Engineer: What surface does this minibinder cover on its target, a MarR family transcriptional regulator from Cloacibacillus?

Target: MFREKGLTLPQFTVMELLYNRGEQTVQSIIDKVLSSSGNITVVVRNLEQMGLVSRRDNPDDGRSYLIGISPKGKALMDETFSVHMENLAEAFSKLTTEEKETVVGILKKLK

Starting binder: MSKKEILIKIYNFFKEIAGEKAEFLFALLELYFEKYLKSGGKDKKLKKKVVDRLISIIEYSMNPKKYIKYVYD

Analyst: Its three helices cover a mostly helical surface of hydrophobic patches and charged side chains. All structures and outcomes here are computed rather than measured.

Engineer: Binder I58 touches target F92, K100 and V103; Y70 has no steady partner. Would I58L+Y70F be worth keeping?

Analyst: Not especially; predicted binding barely changes. Leucine adds target V104 but seems an equivalent filler, and F70 stays unengaged. The start remains the running best.

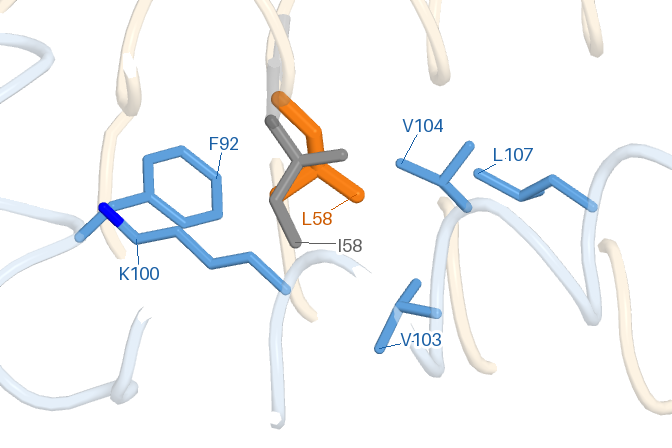
I58L by target F92, K100 and V103, with the old side chain gray, the new orange and the target blue. These views use one predicted model apiece and draw its polar contacts as dashes; the text follows the consensus of the predictions, so the two can differ.

Engineer: Binder K35 grazes target L34 and S35, and K49 grazes target K32. Is K35L+K49Q less sticky?

Analyst: No, it is predicted to be about as sticky. Both positions lose contact, suggesting those touches contribute little.

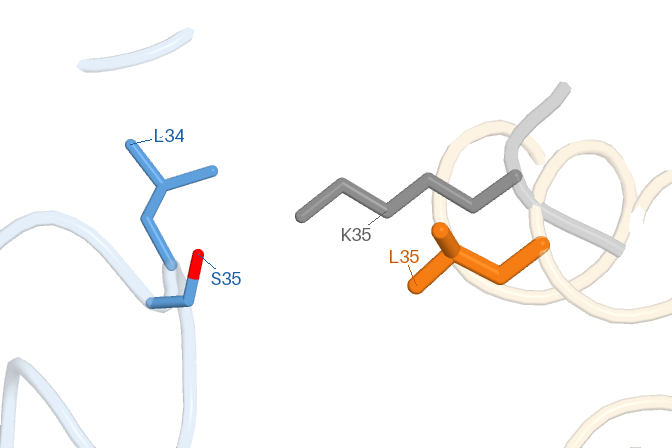
K35L beside target L34 and S35.

Engineer: In the binder's tail loop, I68 and Y70 lack steady contacts. Does I68P+Y70F beat the running best?

Analyst: Yes, it is the better predicted binder and carries forward. P68 meets target M85, F70 meets target E16, and binder Y72 hydrogen-bonds to target E16 and N20. Proline may stiffen the tail into place, though it is not tested alone.

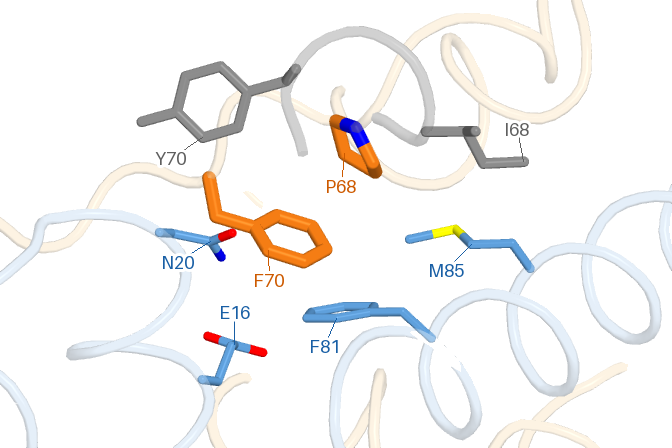
I68P+Y70F near target E16, N20 and M85, with the old binder overlaid on the new pose.

Engineer: Binder L31 brushes target V33 and L34, Y32 touches L34 and hydrogen-bonds to target K32's backbone, and F70 rests on target E16. Does L31F+Y32V+F70N impair binding?

Analyst: Yes, predicted binding is impaired. F31 reaches target L34, but the backbone bond disappears and N70 disengages. Removing two engaged rings probably outweighs adding one.

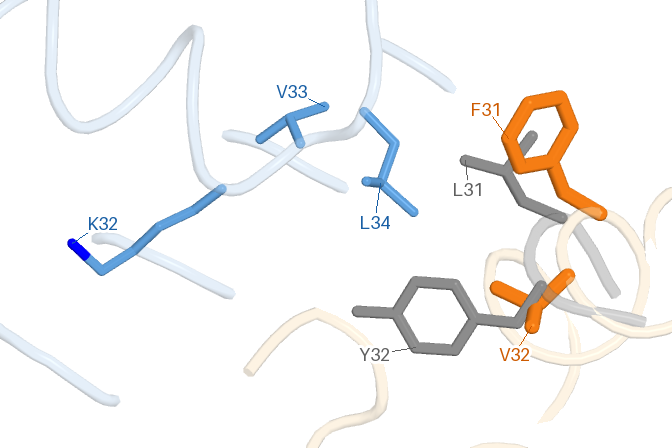
L31F+Y32V beside target K32, V33 and L34.

Engineer: On binder helix 2, F24 touches target L9, F12, T80 and H84, and L28 touches target T13 and V33. Is F24G+L28G worth adopting?

Analyst: Not especially; modelled binding hardly moves. G24 only skims the target, while G28 makes a backbone hydrogen bond to target T13. A closer backbone may offset the lost packing.

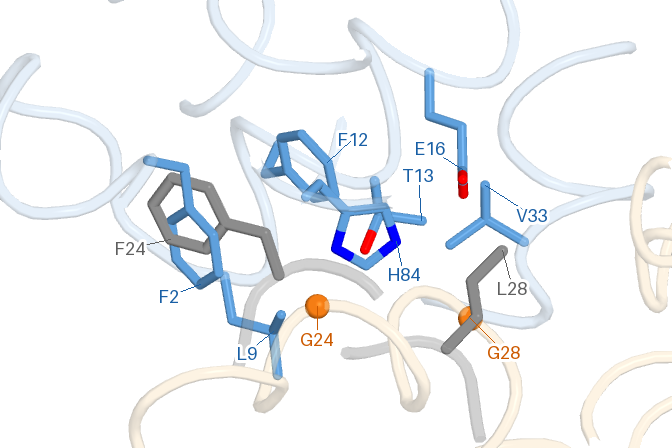
F24G+L28G near target F12, T13 and H84.

Engineer: Binder I10 touches target L107, L28 touches target T13 and V33, and K47 hydrogen-bonds to target L110's backbone. Is I10Q+L28Y+K47L less sticky?

Analyst: Yes, less sticky in the prediction. Y28 trades target V33 for E16, L47 loses the bond, and polar Q10 lies against target I106 and L107. Polarity on that greasy patch may hurt, but no swap is isolated.

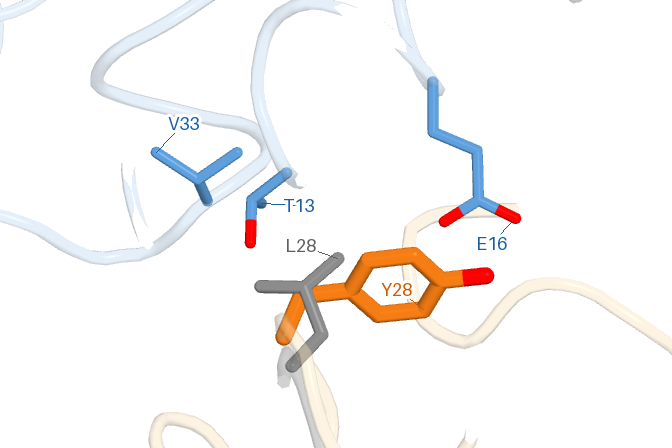
L28Y beside target T13, E16 and V33.

Engineer: Binder F14 covers target F92 and V103; Y60 covers target M85 and L88. Is F14D+Y60D a better binder?

Analyst: No, it is predicted to be poorer. D14 retains only target F92, and D60 only M85. Charges are costly to strip of water, so they probably suit these hydrophobic patches badly.

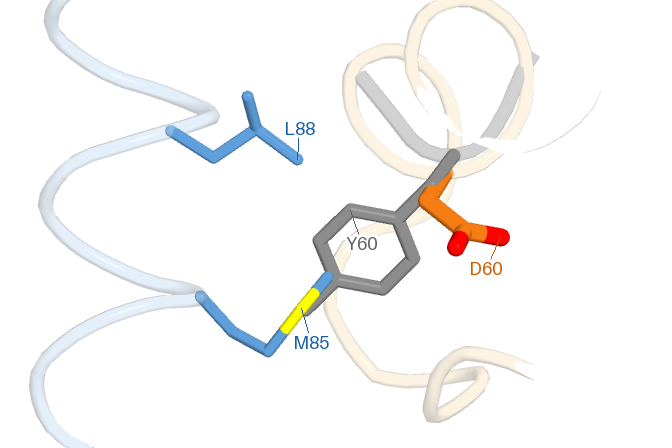
Y60D beside target M85 and L88.

Engineer: Binder I17, on helix 1, touches target F92, and L31 brushes target V33 and L34. Is binding impaired by I17L+L31I?

Analyst: Not at all; predicted binding is enhanced, and both swaps stay. Binder L17 spans target A91, F92 and K94, while I31 makes only light contact. Leucine's shape may fit better there, though the pair shares the credit.

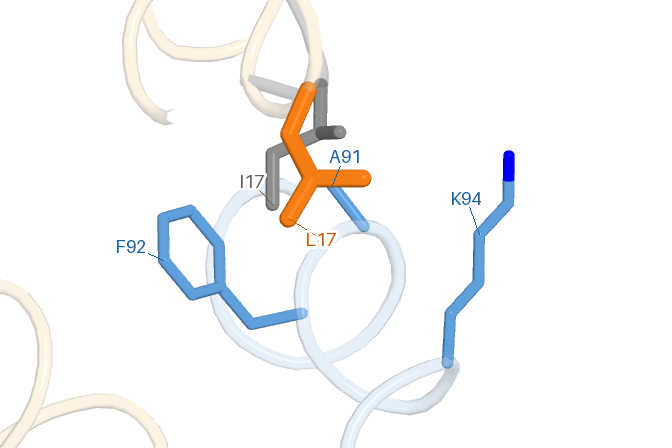
I17L against target A91, F92 and K94.

Engineer: Binder E23 grazes target H84, F24 touches target F12, T80 and H84, and M62 lies against target K100. Would E23P+F24G+M62E be worth keeping?

Analyst: Yes, predicted binding improves, making this the running best. P23 contacts target F2 and H84, G24 makes a backbone hydrogen bond to H84, and E62 forms a salt bridge with target K100. Charge pairing and a snugger start to helix 2 could both help.

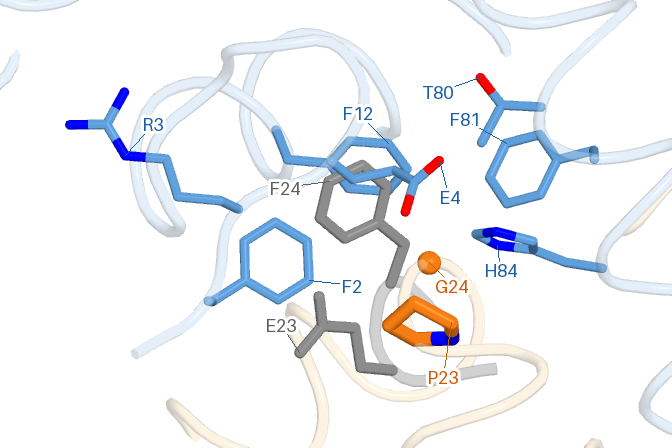
E23P+F24G near target F2, F12 and H84.

Engineer: Binder F14 sits on target F92 and V103, and I31 now on target L9 and T13. Does F14W+I31Y lose stickiness?

Analyst: Yes, the predicted loss is large. W14 adds target L95 and Y31 adds target P10 and V33, but binder P23, L28 and K35 lose contacts. The bigger rings may push helix 2 out of place.

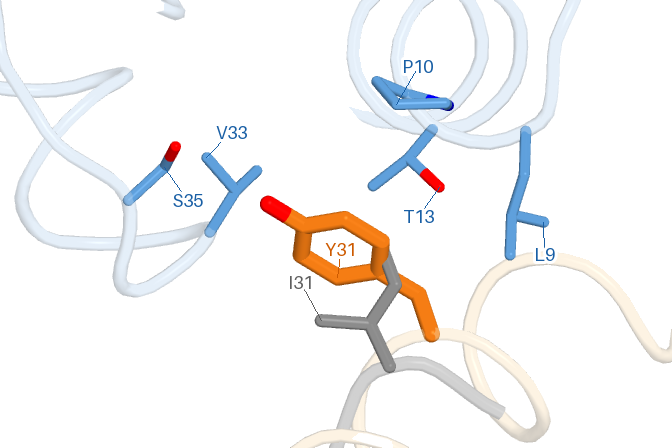
I31Y among target L9, P10, T13 and V33.

Engineer: Binder Y32 holds target L34 and K32's backbone, while R53 forms a salt bridge with target E16. Does Y32E+R53L outdo the running best?

Analyst: No, it is a far poorer predicted binder. E32 merely brushes target L34, and L53 has no steady partner. Losing two polar anchors together is the likely cause.

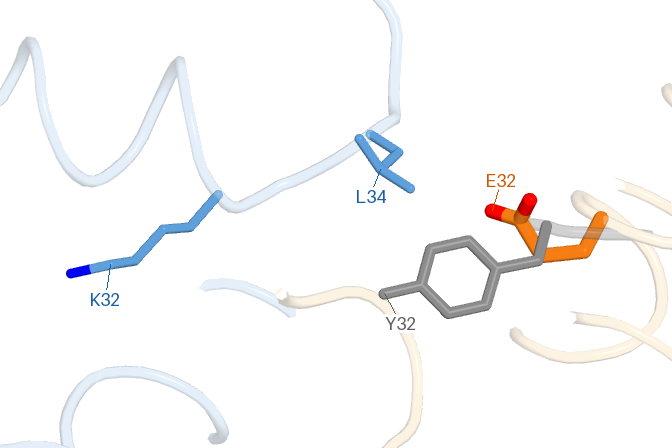
Y32E beside target K32 and L34.

Engineer: Binder Y32 has those same partners, and L46 grazes target L34. Does Y32D+L46F impair binding?

Analyst: Yes, severely, by prediction. Neither new residue holds the target, and binder Y72 loses two hydrogen bonds. Every variant replacing Y32 fares worse, suggesting tyrosine matters, though it never changes alone.

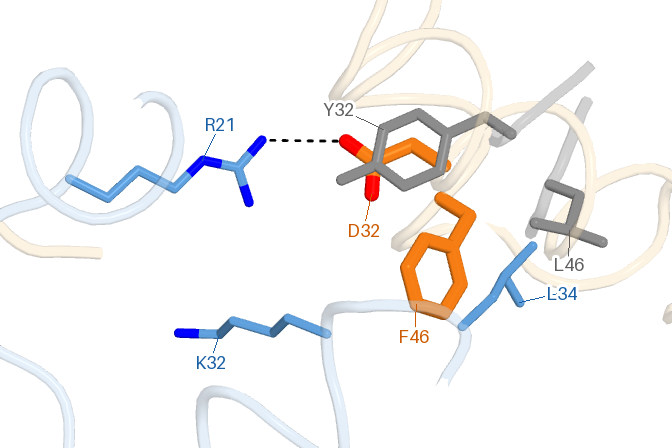
Y32D+L46F near target R21, K32 and L34.

Engineer: Binder L25 touches target F81, H84, M85 and L88; V51 touches target L107 and K111; I58 touches target K100, V103 and V104. Should L25I+V51T+I58L be kept?

Analyst: No, computed binding declines. I25 loses target L88 and T51 loses L107, while L58 gains F92. Since I58L is tolerated in an earlier round, the lost hydrophobic contacts are likelier culprits.

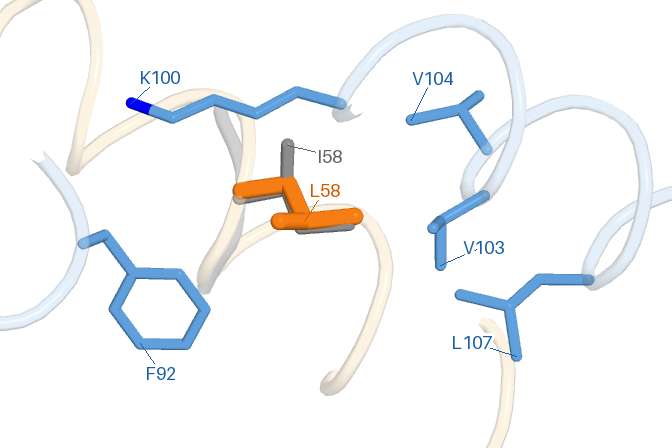
I58L among target F92, K100, V103 and V104.

Engineer: Binder I55 rests on target V104 and L107, and F70 on target E16. Is I55V+F70E less sticky?

Analyst: Yes, it is expected to be. V55 keeps both partners, but E70 only skims target N20 and R21. Target E16 may repel the new glutamate.

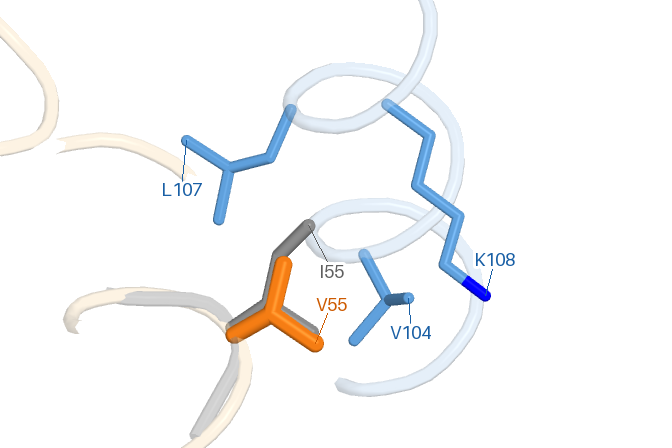
I55V beside target V104, L107 and K108.

Engineer: On binder helix 3, D52 and E62 form salt bridges with target K111 and K100, respectively. Does D52S+E62D bind better?

Analyst: No, it is modelled as poorer. S52 makes just a hydrogen bond, and the shorter D62 keeps its bridge without the packing. Both charge and reach may count.

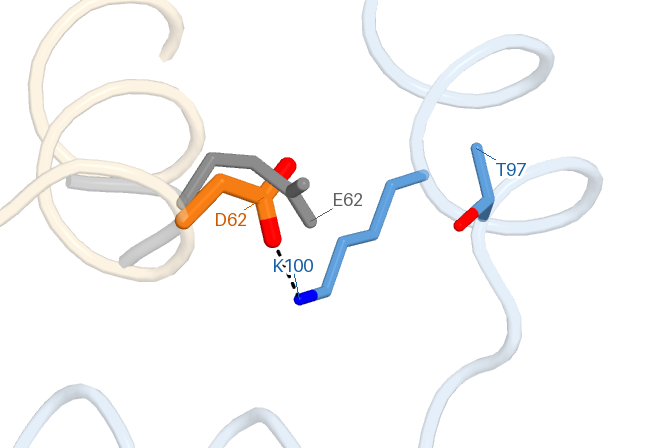
E62D near target T97 and K100.

Engineer: Binder A27 nestles against target F2 and F12, and Y60 against target M85. Is binding impaired by A27D+Y60W?

Analyst: Yes, predicted binding is greatly impaired. W60 still touches target M85, while D27 sits among target F2, L9 and F12. Burying a charge there is the likelier problem.

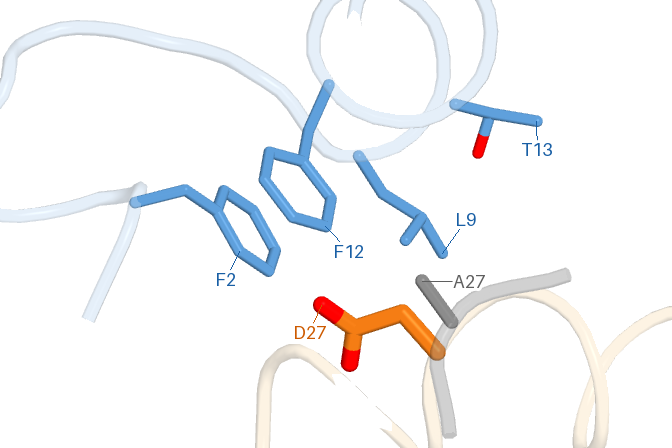
A27D among target F2, L9 and F12.

Engineer: Binder L17 touches target A91 and F92, and F70 touches target E16. Is L17I+F70E worth adopting?

Analyst: No, predicted binding drops. I17 gives up target A91, and E70 has no steady partner. Both remove contacts gained in earlier rounds, which plausibly explains the decline.

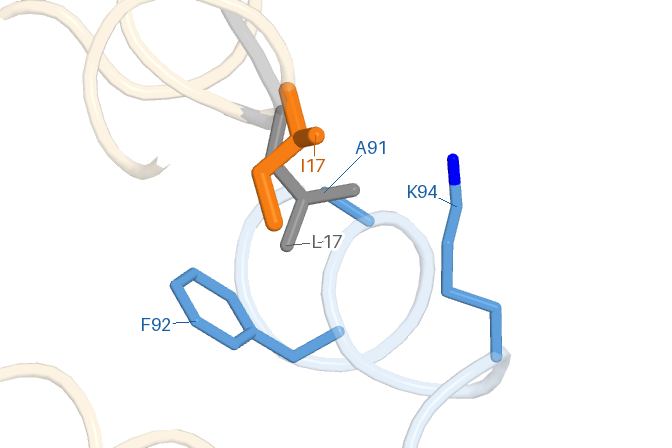
L17I beside target A91, F92 and K94.

Engineer: Binder K35 touches target L34; K47 touches target K111 and bonds to L110's backbone. Does K35Y+K47L reduce stickiness?

Analyst: No, predicted stickiness is about equal, so the running best stands. Y35 gains a hydrogen bond to target L34's backbone, perhaps offsetting the one L47 loses.

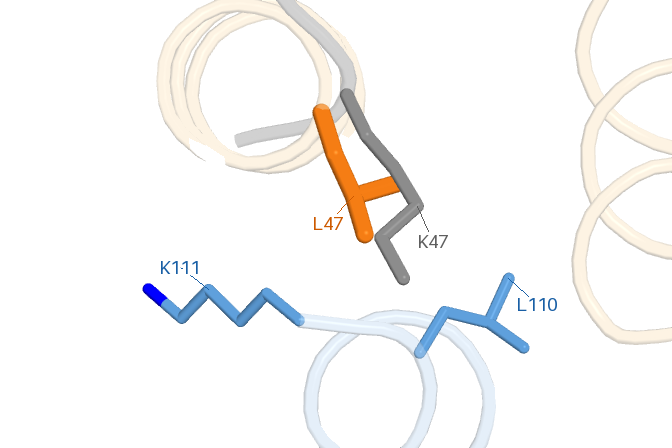
K47L beside target L110 and K111.

Engineer: Binder L25 touches target F81, H84, M85 and L88. Y72 hydrogen-bonds to target E16 and N20 and touches target L17, R21 and K32. Is L25Y+Y72F the better binder?

Analyst: No, it is predicted to be far poorer. Y25 keeps the same partners, but F72, lacking the hydroxyl, loses every hydrogen bond. That loss, crowding at Y25, or both could be responsible.

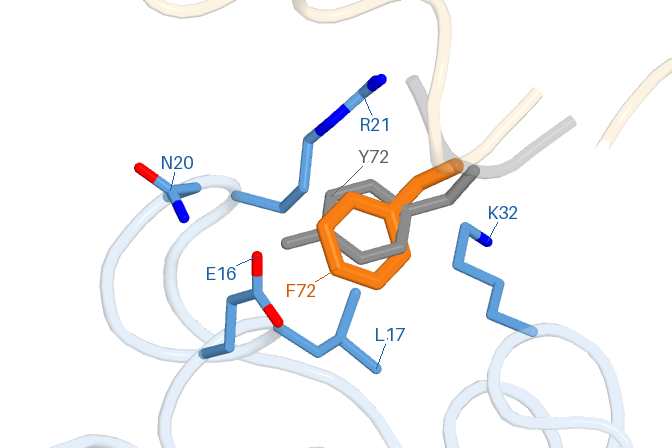
Y72F among target E16, L17, N20 and R21.

Engineer: Which design is best overall?

Analyst: The one carrying I17L+E23P+F24G+L31I+M62E+I68P+Y70F. It is predicted to bind far better than the start, with a confidently modelled interface.

Final binder: MSKKEILIKIYNFFKELAGEKAPGLFALLEIYFEKYLKSGGKDKKLKKKVVDRLISIIEYSENPKKYPKFVYD

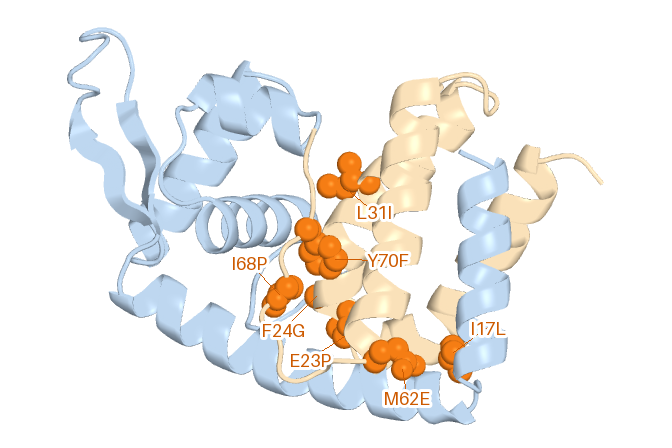
The final complex, with the target pale blue, the binder pale orange and the changed side chains as orange spheres.

Engineer: What does this target want from a binder?

Analyst: The predictions favor hydrophobic side chains at binder positions 14, 17, 25, 51, 55 and 58, covering the target from F81 to L107. Around them, they favor binder D52 and E62 opposite target lysines, R53 opposite target E16, and hydrogen-bonding tyrosines at 32 and 72. They also favor compact P23, G24 and A27 on helix 2, and P68 with F70 in the tail.

Because the swaps come in groups, individual roles remain inferences. Still, the predictions argue against acids on hydrophobic patches or beside target E16, larger rings at binder positions 14, 25 and 31, and giving up the salt bridges or those two tyrosines.